User: The target is an HTH arsR-type domain-containing protein from Bacillus: MTMYKSEMKKSVITEEDVDMLKIMAHPIRLQIINELIQYKKCNVTQLMELLKIPQSIVSQHLSKMRGKVLKAERKGLEMYNYITNLKASQIVGILGL
The starting binder is an antibody Fv: VH: QVQLVQSGAEVKKPGSSVKVSCKASGGTLKRSPVNWVRQAPGQGLEWMGGIIPVLGTTNYAQKFQGRVTITADKSTSTAYMELSSLRSEDTAVYYCARVRFFPFTLAYAMDVWGQGTTVTVSS VL: QSVLTQPPSASGTPGQRVTISCSGSSSNIGSEGVNWYQQLPGTAPKLLIYDNNKRFSGVPDRFSGSKSGTSASLAISGLQSEDEADYYCAAEDSSTDSWVFGGGIKLTVL

A model of the two together, with the target as the first chain:
């Protein structure tokens, strides 16, 4: 009896997906992403309060993620950060943070 | 599972203030945004504002700016909404609702609602 | 005066499929997920649908949602007498940083 192979679904691993994973692979960055998705957007002061981490460290990690997994928008005198990458949100959801 | 229990009905005179409480049981509100939504008799739902208790950050609908104050006490898992300078058109049922985050869709919705608090403003 | 527009009422008979509409703008339904709430008489609203078409836990699969452009729909198949309620669409509005509701639609089951 000849078994026909079921339809093979091919996924192309993109350079963007690999870059996202590399950027996310840090304890502080995962925590930042988790807070940003929980509250939709946060400024640096809010992230400092939530994570108990100095401003300079938060700012360094935000800078590394900007343009890859998050964006910033100005609202008055404050810069708010928000997650733009759905896959990043889904990964954090799987990790159960 | 979280339940939201609100304070009892109130009868108020025009020009006074009302403060409604919303307490979480079976969980905490520390990390969950809380919205306040009212419904006048025979009318629809109207968002008044919300708070992120862990941050103390508030957001108010423009219509209520200056008259509404929303606060939270993280230690008791209780949110409060105070509405001042009451008028007869403020007669409504006032609801609190928890905002839940759904990570797989990056979505937000009010998944748990309090039972409502009837506020009657009459002279 | 609601930000989102719904017809004031709709009706159907048991077993029928009914569609409830909701209309908004690019700053709310056009850019944000649509939620649907059911309010039975004398009770608090409860969540039915989130993010346009996702059923909340415990909601029967005869409730379904959809969105096209700045319009959204809630469909109820196999209509039952207990479906008689008010139905509200809702979304966040990015231009006002607020939550907005439709005016509600009273569904009568004949």
């Amino acid at each position: 009896m000849t078994m026909y192979k079921s339809e093979m679904k091919k996924s192309v691993i993109t350079e963007e997906d690999v870059d996202m994973l590399k950027i996310m692979a840090h304890p502080i960055r995962l925590q930042i992403i988790n807070e940003l998705i929980q509250y939709k957007k946060c400024n640096v002061t809010q992230l400092m309060e939530l994570l108990k981490i100095p401003q300079s460290i938060v700012s360094q990690h935000l800078s590394k993620m900007r343009g890859k997994v998050l964006k910033a928008e100005r609202k008055g005198l404050e810069m708010y950060n928000y997650i733009t990458n759905l896959k990043a949100s889904q990964i954090v959801g799987i990790l159960g943070l | 599972q979280v339940q939201l229990v609100q304070s009892g009905a109130e009868v108020k005179k025009p020009g006074s203030s009302v403060k409604v409480s919303c307490k979480a049981s079976g969980g905490t509100l520390k990390r969950s945004p809380v919205n306040w939504v009212r419904q006048a008799p025979g009318q629809g739902l109207e968002w008044m504002g919300g708070i992120i208790p862990v941050l103390g950050t508030t957001n108010y609908a423009q219509k209520f700016q200056g008259r509404v104050t929303i606060t939270a006490d993280k230690s008791t898992s209780t949110a409060y909404m105070e509405l001042s300078s009451l008028r007869s058109e403020d007669t409504a049922v006032y609801y609190c609702a928890r905002v839940r985050f759904f990570p797989f869709t990056l979505a937000y919705a009010m998944d748990v609602w309090g039972q409502g608090t009837t506020v009657t403003v009459s002279s | 005066q609601s930000v989102l527009t719904q017809p004031p009422s709709a009706s159907g008979t048991p077993g029928q499929r009914v569609t409830i509409s909701c209309s908004g703008s690019s700053s709310n339904i056009g850019s944000e997920g649509v939620n649907w709430y059911q309010q039975l008489p004398g009770t608090a609203p409860k969540l039915l649908i989130y993010d346009n078409n996702k059923r909340f836990s415990g909601v029967p699969d005869r409730f379904s949602g959809s969105k096209s452009g700045t319009s959204a729909s809630l469909a109820i198949s196999g209509l039952q007498s207990e479906d008689e309620a008010d139905y509200y669409c809702a979304a966040e509005d990015s231009s006002t940083d607020s939550w907005v509701f439709g005016g509600g639609i009273k569904l009568t089951v004949l």
How does it sit on the target?

Expert: All structures and effects here are computed predictions, not measurements. Binder residues carry HC or LC and are numbered sequentially along each chain; unprefixed residues are the target's.

HC R31 forms a salt bridge with E35, while HC P33, HC I52 and HC V54 gather around Y39. HC L55 and HC T57 meet Q46. CDR-H3 spans a helical surface from I37 and Q38 to S89, Q90 and I94. LC E32 and LC E92 pair with K40, and LC D97 with K41 and K75.

User: In which direction does LC F56P shift affinity?

Expert: Neither; predicted affinity is about unchanged. This CDR-L2 position makes no lasting contact with the target as either phenylalanine or proline. The starting design remains the parent, the best so far, on which each trial builds.

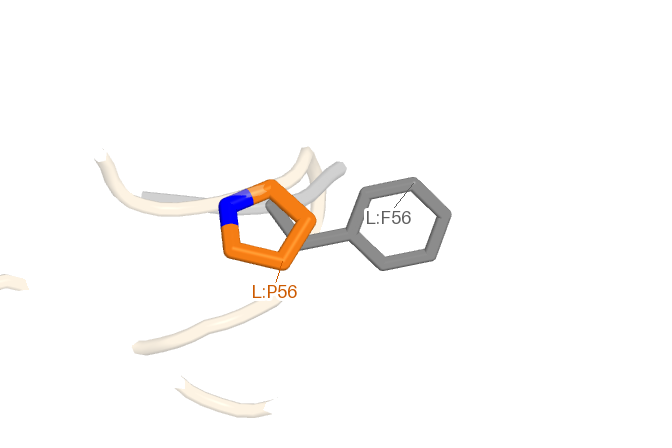
LC F56P, old side chain gray and new orange, with no target residue (blue in close-ups) near enough to draw. Dashes in these pictures mark polar contacts in a single prediction; the description keeps to bonds found in a majority of the models.

User: Does HC V54L/P103S retain, exceed or fall short of the parent's binding?

Expert: It is predicted to retain it, and the parent stays. HC L54 keeps L50 but leaves Y39. HC S103 keeps the backbone hydrogen bond to S89 but loses proline's contact with G93. Elsewhere, LC S94 gains a backbone hydrogen bond to K75, and HC F101 leaves Q38. Gains and losses may offset each other.

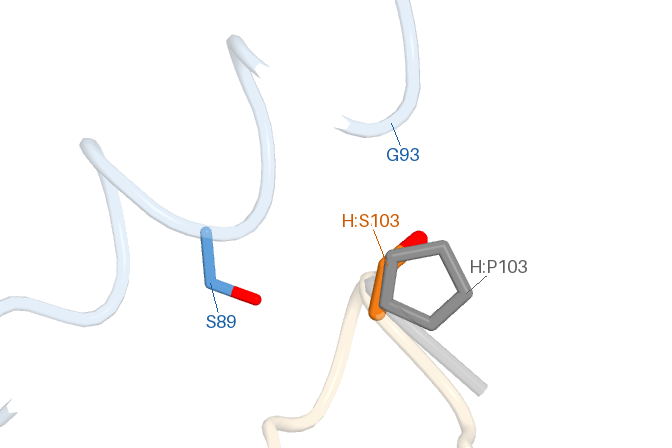
HC P103S with target S89 and G93.

User: Is the binder improved by HC P103L?

Expert: It appears not; predicted binding worsens sharply, and the edit is dropped. HC P103 rests against G93 and makes a backbone hydrogen bond to S89. With leucine the complex cannot be modelled reliably, so the new contacts are unknown. Since serine is tolerated in the paired trial, leucine may simply be too bulky this close to the helix.

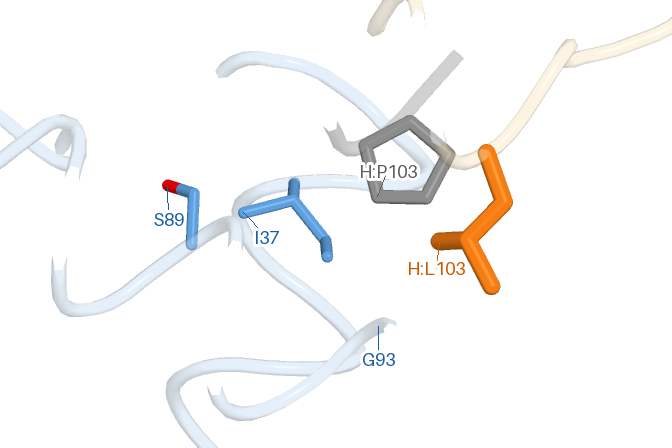
HC P103L with target I37, S89 and G93.

User: Is HC F101I/LC S98A tolerated without loss of affinity?

Expert: Yes, and predicted affinity even improves, making this the parent. HC I101 lies against I37 and Q38 just as phenylalanine does, and HC L106 gains contact with I83. LC position 98 has no stable target contact in either form. A smaller residue may help CDR-H3 settle, but neither edit can be credited alone.

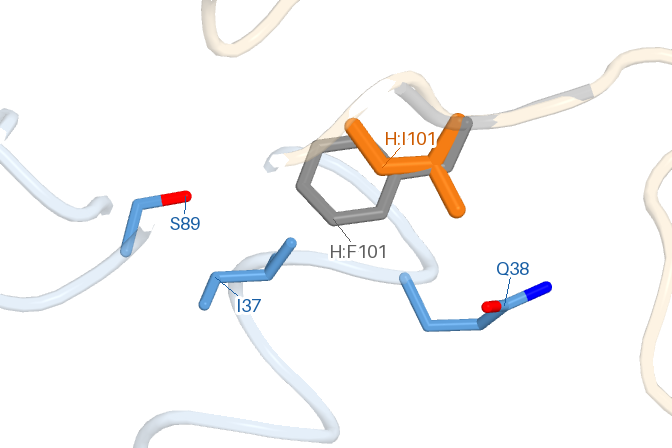
HC F101I with target I37, Q38 and S89.

User: Which way does HC P33V move affinity?

Expert: Upward; affinity is expected to rise, and the edit joins the parent. Valine, like proline, sits against Y39. HC R31 now leans on Q38 but loses its backbone hydrogen bond to Y39, and LC D97 approaches the like-charged E73. Valine may fit the aromatic ring better, though these mixed changes do not clearly explain the gain.

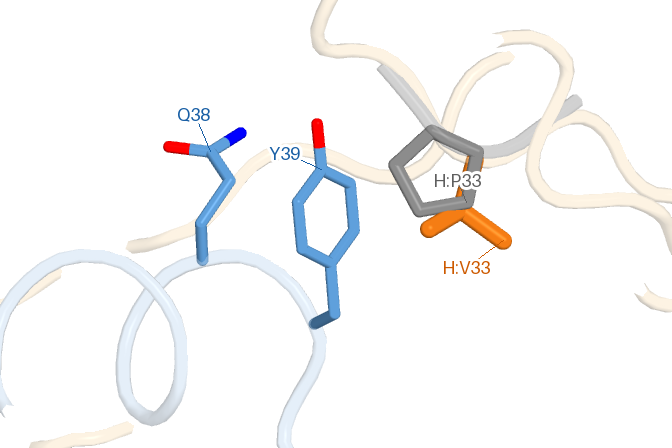
HC P33V with target Q38 and Y39.

User: Does HC L55R match, exceed or fall short of the parent?

Expert: It falls far short in predicted binding and is discarded. In the parent, HC L55 nestles against Q46, E49 and L50. Arginine reaches Y39, Q46 and L50 and hydrogen-bonds to Q46, but HC T57 loses its own bond to Q46 and HC V54 leaves L50. A long, charged side chain seems to unsettle CDR-H2 on this partly nonpolar patch.

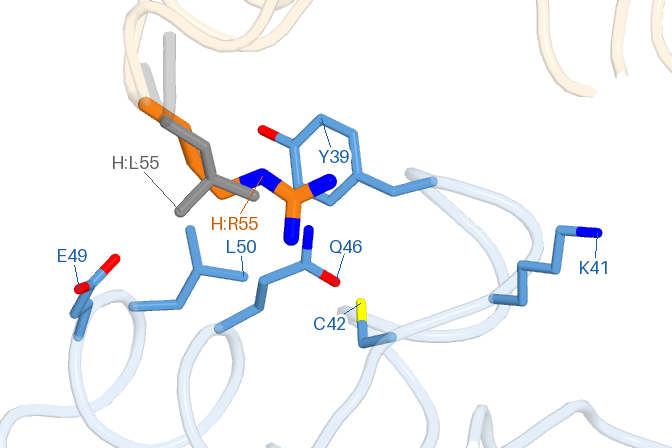
HC L55R with target Y39, Q46, E49 and L50.

User: Does HC R31A/F104S improve the binder?

Expert: It appears not; modelled binding is much weaker, so the parent stands. HC A31 only grazes Q38 and Y39, losing the E35 salt bridge and the backbone hydrogen bond to Q38. HC S104 keeps its backbone bond to Q90 but lacks the ring that covers Q90 and I94. Packing also disappears between HC V33 and Y39, HC P103 and G93, and HC Y108 and I37. Either edit, or both, could be responsible.

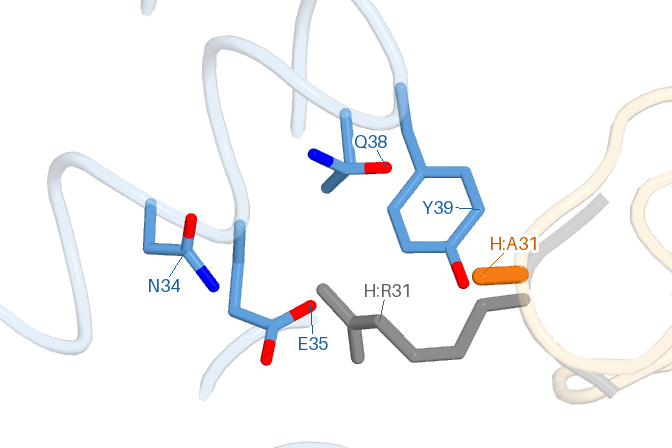
HC R31A with target E35, Q38 and Y39.

User: Is LC S94W tolerated without loss of affinity?

Expert: Yes, with predicted affinity about unchanged, so the parent is kept. Serine just brushes K41. Tryptophan spreads over K40, K41, E73 and Y82, with a hydrogen bond to E73 and a backbone one to K41, while HC R31 regains its backbone bond to Y39. The contacts do not explain why this larger footprint brings no benefit.

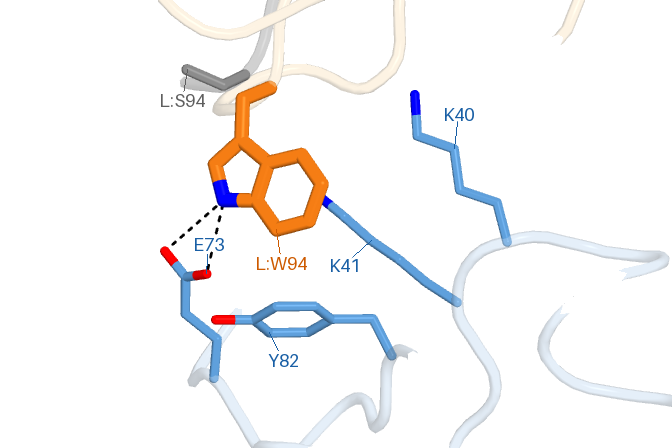
LC S94W with target K40, K41, E73 and Y82.

User: In which direction does HC V33M shift affinity?

Expert: Neither; computed affinity holds about level, and valine stays. Methionine keeps the contact with Y39, and HC V54 now touches that residue too. The tyrosine apparently accepts either a branched or a longer, flexible nonpolar partner.

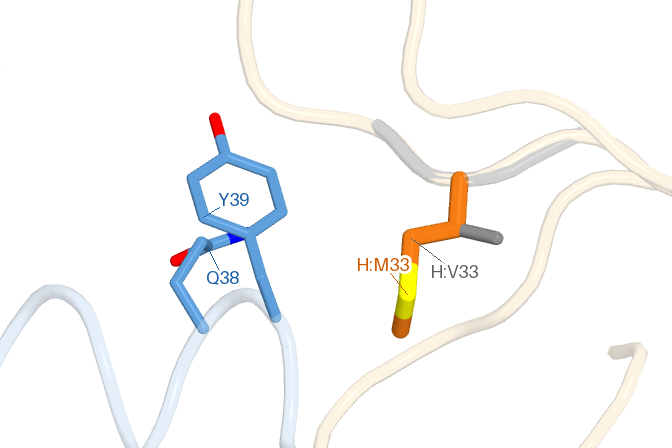
HC V33M with target Q38 and Y39.

User: Does HC R31F retain, exceed or fall short of the parent's binding?

Expert: It is predicted to fall far short, so arginine stays. Phenylalanine makes backbone hydrogen bonds to Q38 and Y39, but gives up the E35 salt bridge and the packing against Q38. Both variants lacking this arginine fare badly, and this single edit suggests that backbone bonds cannot replace what its charged side chain supplies.

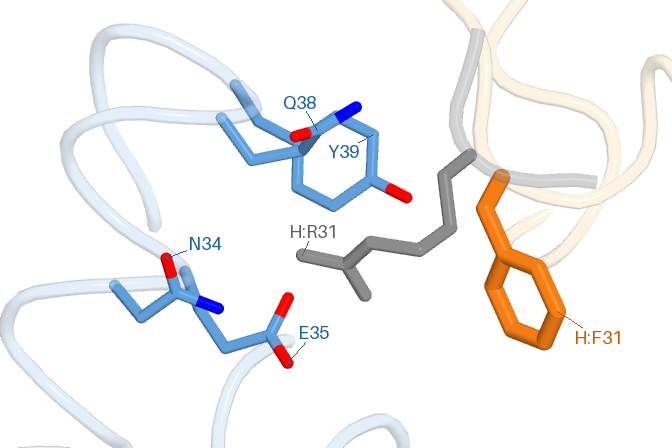
HC R31F with target E35, Q38 and Y39.

User: Is the binder improved by HC V33G?

Expert: It appears not; predicted binding drops steeply, and the edit is set aside. Glycine has no side chain to lay against Y39. HC V54 and HC L55 pick up that tyrosine, but HC L55 leaves E49, HC T57 loses its hydrogen bond to Q46, and HC P103 leaves G93. Proline, valine and methionine all reach Y39, so lost packing, perhaps with added flexibility, is a plausible cause.

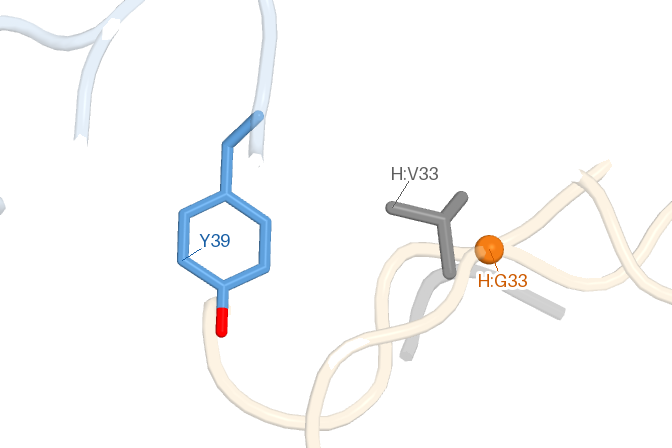
HC V33G with target Y39.

User: Can the binder take HC I101P without losing affinity?

Expert: Yes, and modelled affinity even rises, so this becomes the parent. Proline keeps isoleucine's contacts with I37 and Q38. HC P103 takes over from HC L106 against I37, and HC V54 leaves L50. All three residues tried here touch the same target pair, so the gain may come from proline's ring restraining CDR-H3 in a suitable shape.

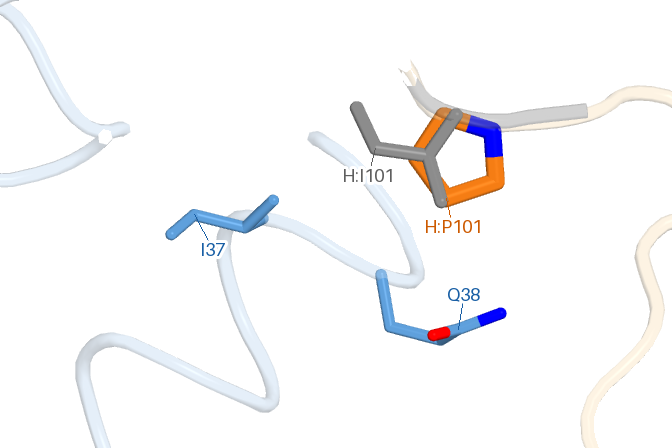
HC I101P with target I37 and Q38.

User: Which way does HC Y108M move affinity?

Expert: Downward; affinity is expected to drop, and tyrosine is kept. HC Y108 lies against I37 and K40 and hydrogen-bonds to the I37 backbone, whereas methionine only skims Q38 and K40. HC T105 gains a backbone bond to S89, but HC P103 loses its own along with its I37 packing, and HC F104 loses its bond to Q90. The ring and hydroxyl probably help position the whole loop.

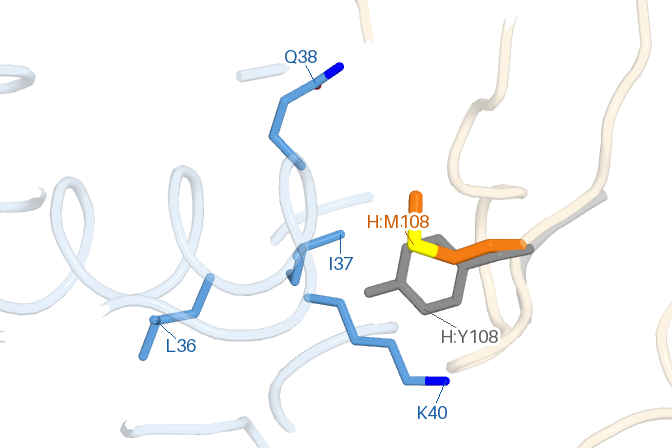
HC Y108M with target I37, Q38 and K40.

User: Does HC L55I match, exceed or fall short of the parent?

Expert: It roughly matches it in predicted binding, so leucine stays. Isoleucine covers the same Q46, E49 and L50. Set beside the arginine result, this suggests that moderate size and nonpolar character matter more here than where the side chain branches.

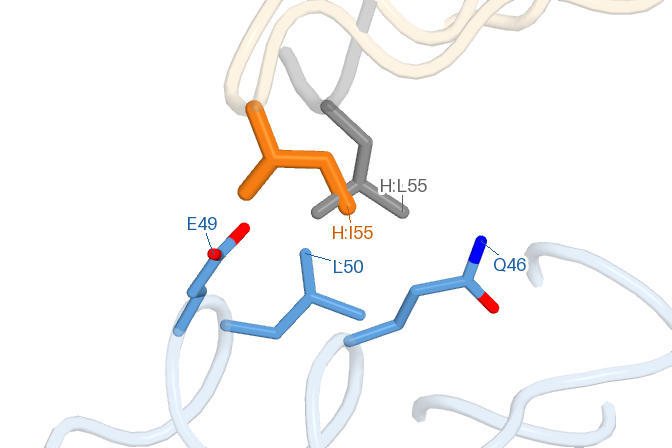
HC L55I with target Q46, E49 and L50.

User: Does HC I52W improve the binder?

Expert: It appears not; predicted binding hardly changes, and the parent stands. Tryptophan keeps isoleucine's contact with Y39 and extends to C42 and Q46. HC V54 returns to L50, while HC R31 trades packing against Q38 for a backbone hydrogen bond to Y39. There seems to be room for a large ring, but no net reward.

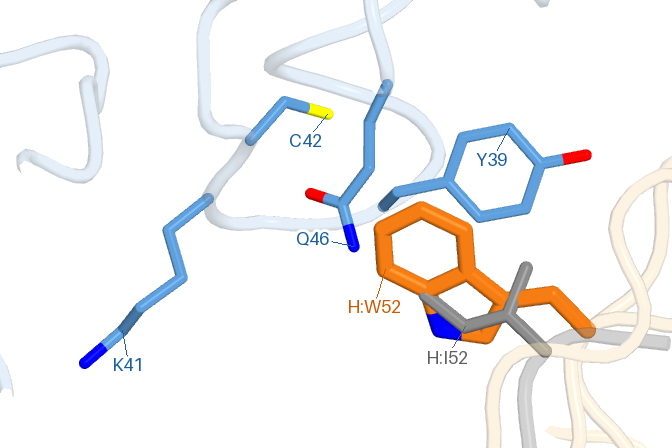
HC I52W with target Y39, C42 and Q46.

User: Is HC T57Y tolerated without loss of affinity?

Expert: Yes, with computed affinity about the same, and the edit is not carried forward. Threonine's hydrogen bond to Q46 gives way to glancing contact with Q46 and Y80. That bond therefore looks dispensable, and its loss alone is unlikely to explain the results for HC L55R and HC V33G.

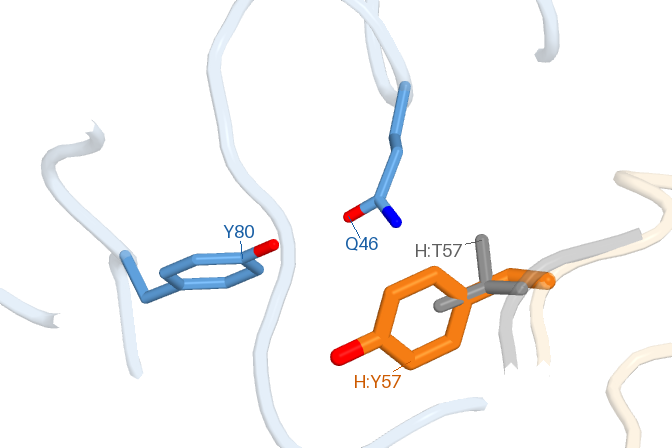
HC T57Y with target Q46 and Y80.

User: Which design is best overall?

Expert: The one carrying HC P33V/HC F101P/LC S98A, which is predicted to bind far better than the start, with a confidently modelled interface: VH: QVQLVQSGAEVKKPGSSVKVSCKASGGTLKRSVVNWVRQAPGQGLEWMGGIIPVLGTTNYAQKFQGRVTITADKSTSTAYMELSSLRSEDTAVYYCARVRPFPFTLAYAMDVWGQGTTVTVSS VL: QSVLTQPPSASGTPGQRVTISCSGSSSNIGSEGVNWYQQLPGTAPKLLIYDNNKRFSGVPDRFSGSKSGTSASLAISGLQSEDEADYYCAAEDSSTDAWVFGGGIKLTVL

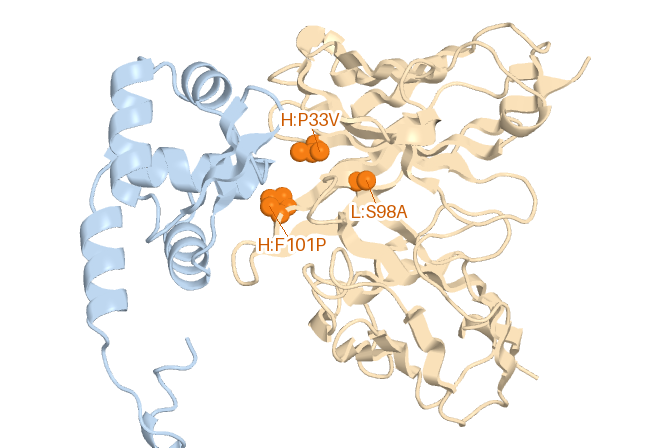
The final complex, target pale blue and binder pale orange, with side chains that differ from the start as orange spheres.

User: What does this target want from a binder?

Expert: The predictions favor a close fit around E35 to K40. That means arginine at HC 31 to pair with E35, a nonpolar side chain such as valine or methionine at HC 33 against Y39, proline at HC 101 over I37 and Q38, and tyrosine at HC 108 to reach the I37 backbone. Beside this core, they favor leucine or isoleucine at HC 55 and a compact residue at HC 103.

The best design also keeps HC F104 against Q90 and I94, and the acidic LC E32, LC E92 and LC D97 facing the target's lysines, although no trial tests these individually.

The predictions argue against removing the HC 31 arginine or HC 108 tyrosine, and against glycine at HC 33, arginine at HC 55 or leucine at HC 103. Extra contact from tryptophan at HC 52 or LC 94 is tolerated but brings no predicted gain. The favored designs instead refine the fit where the binder already meets I37, Q38 and Y39.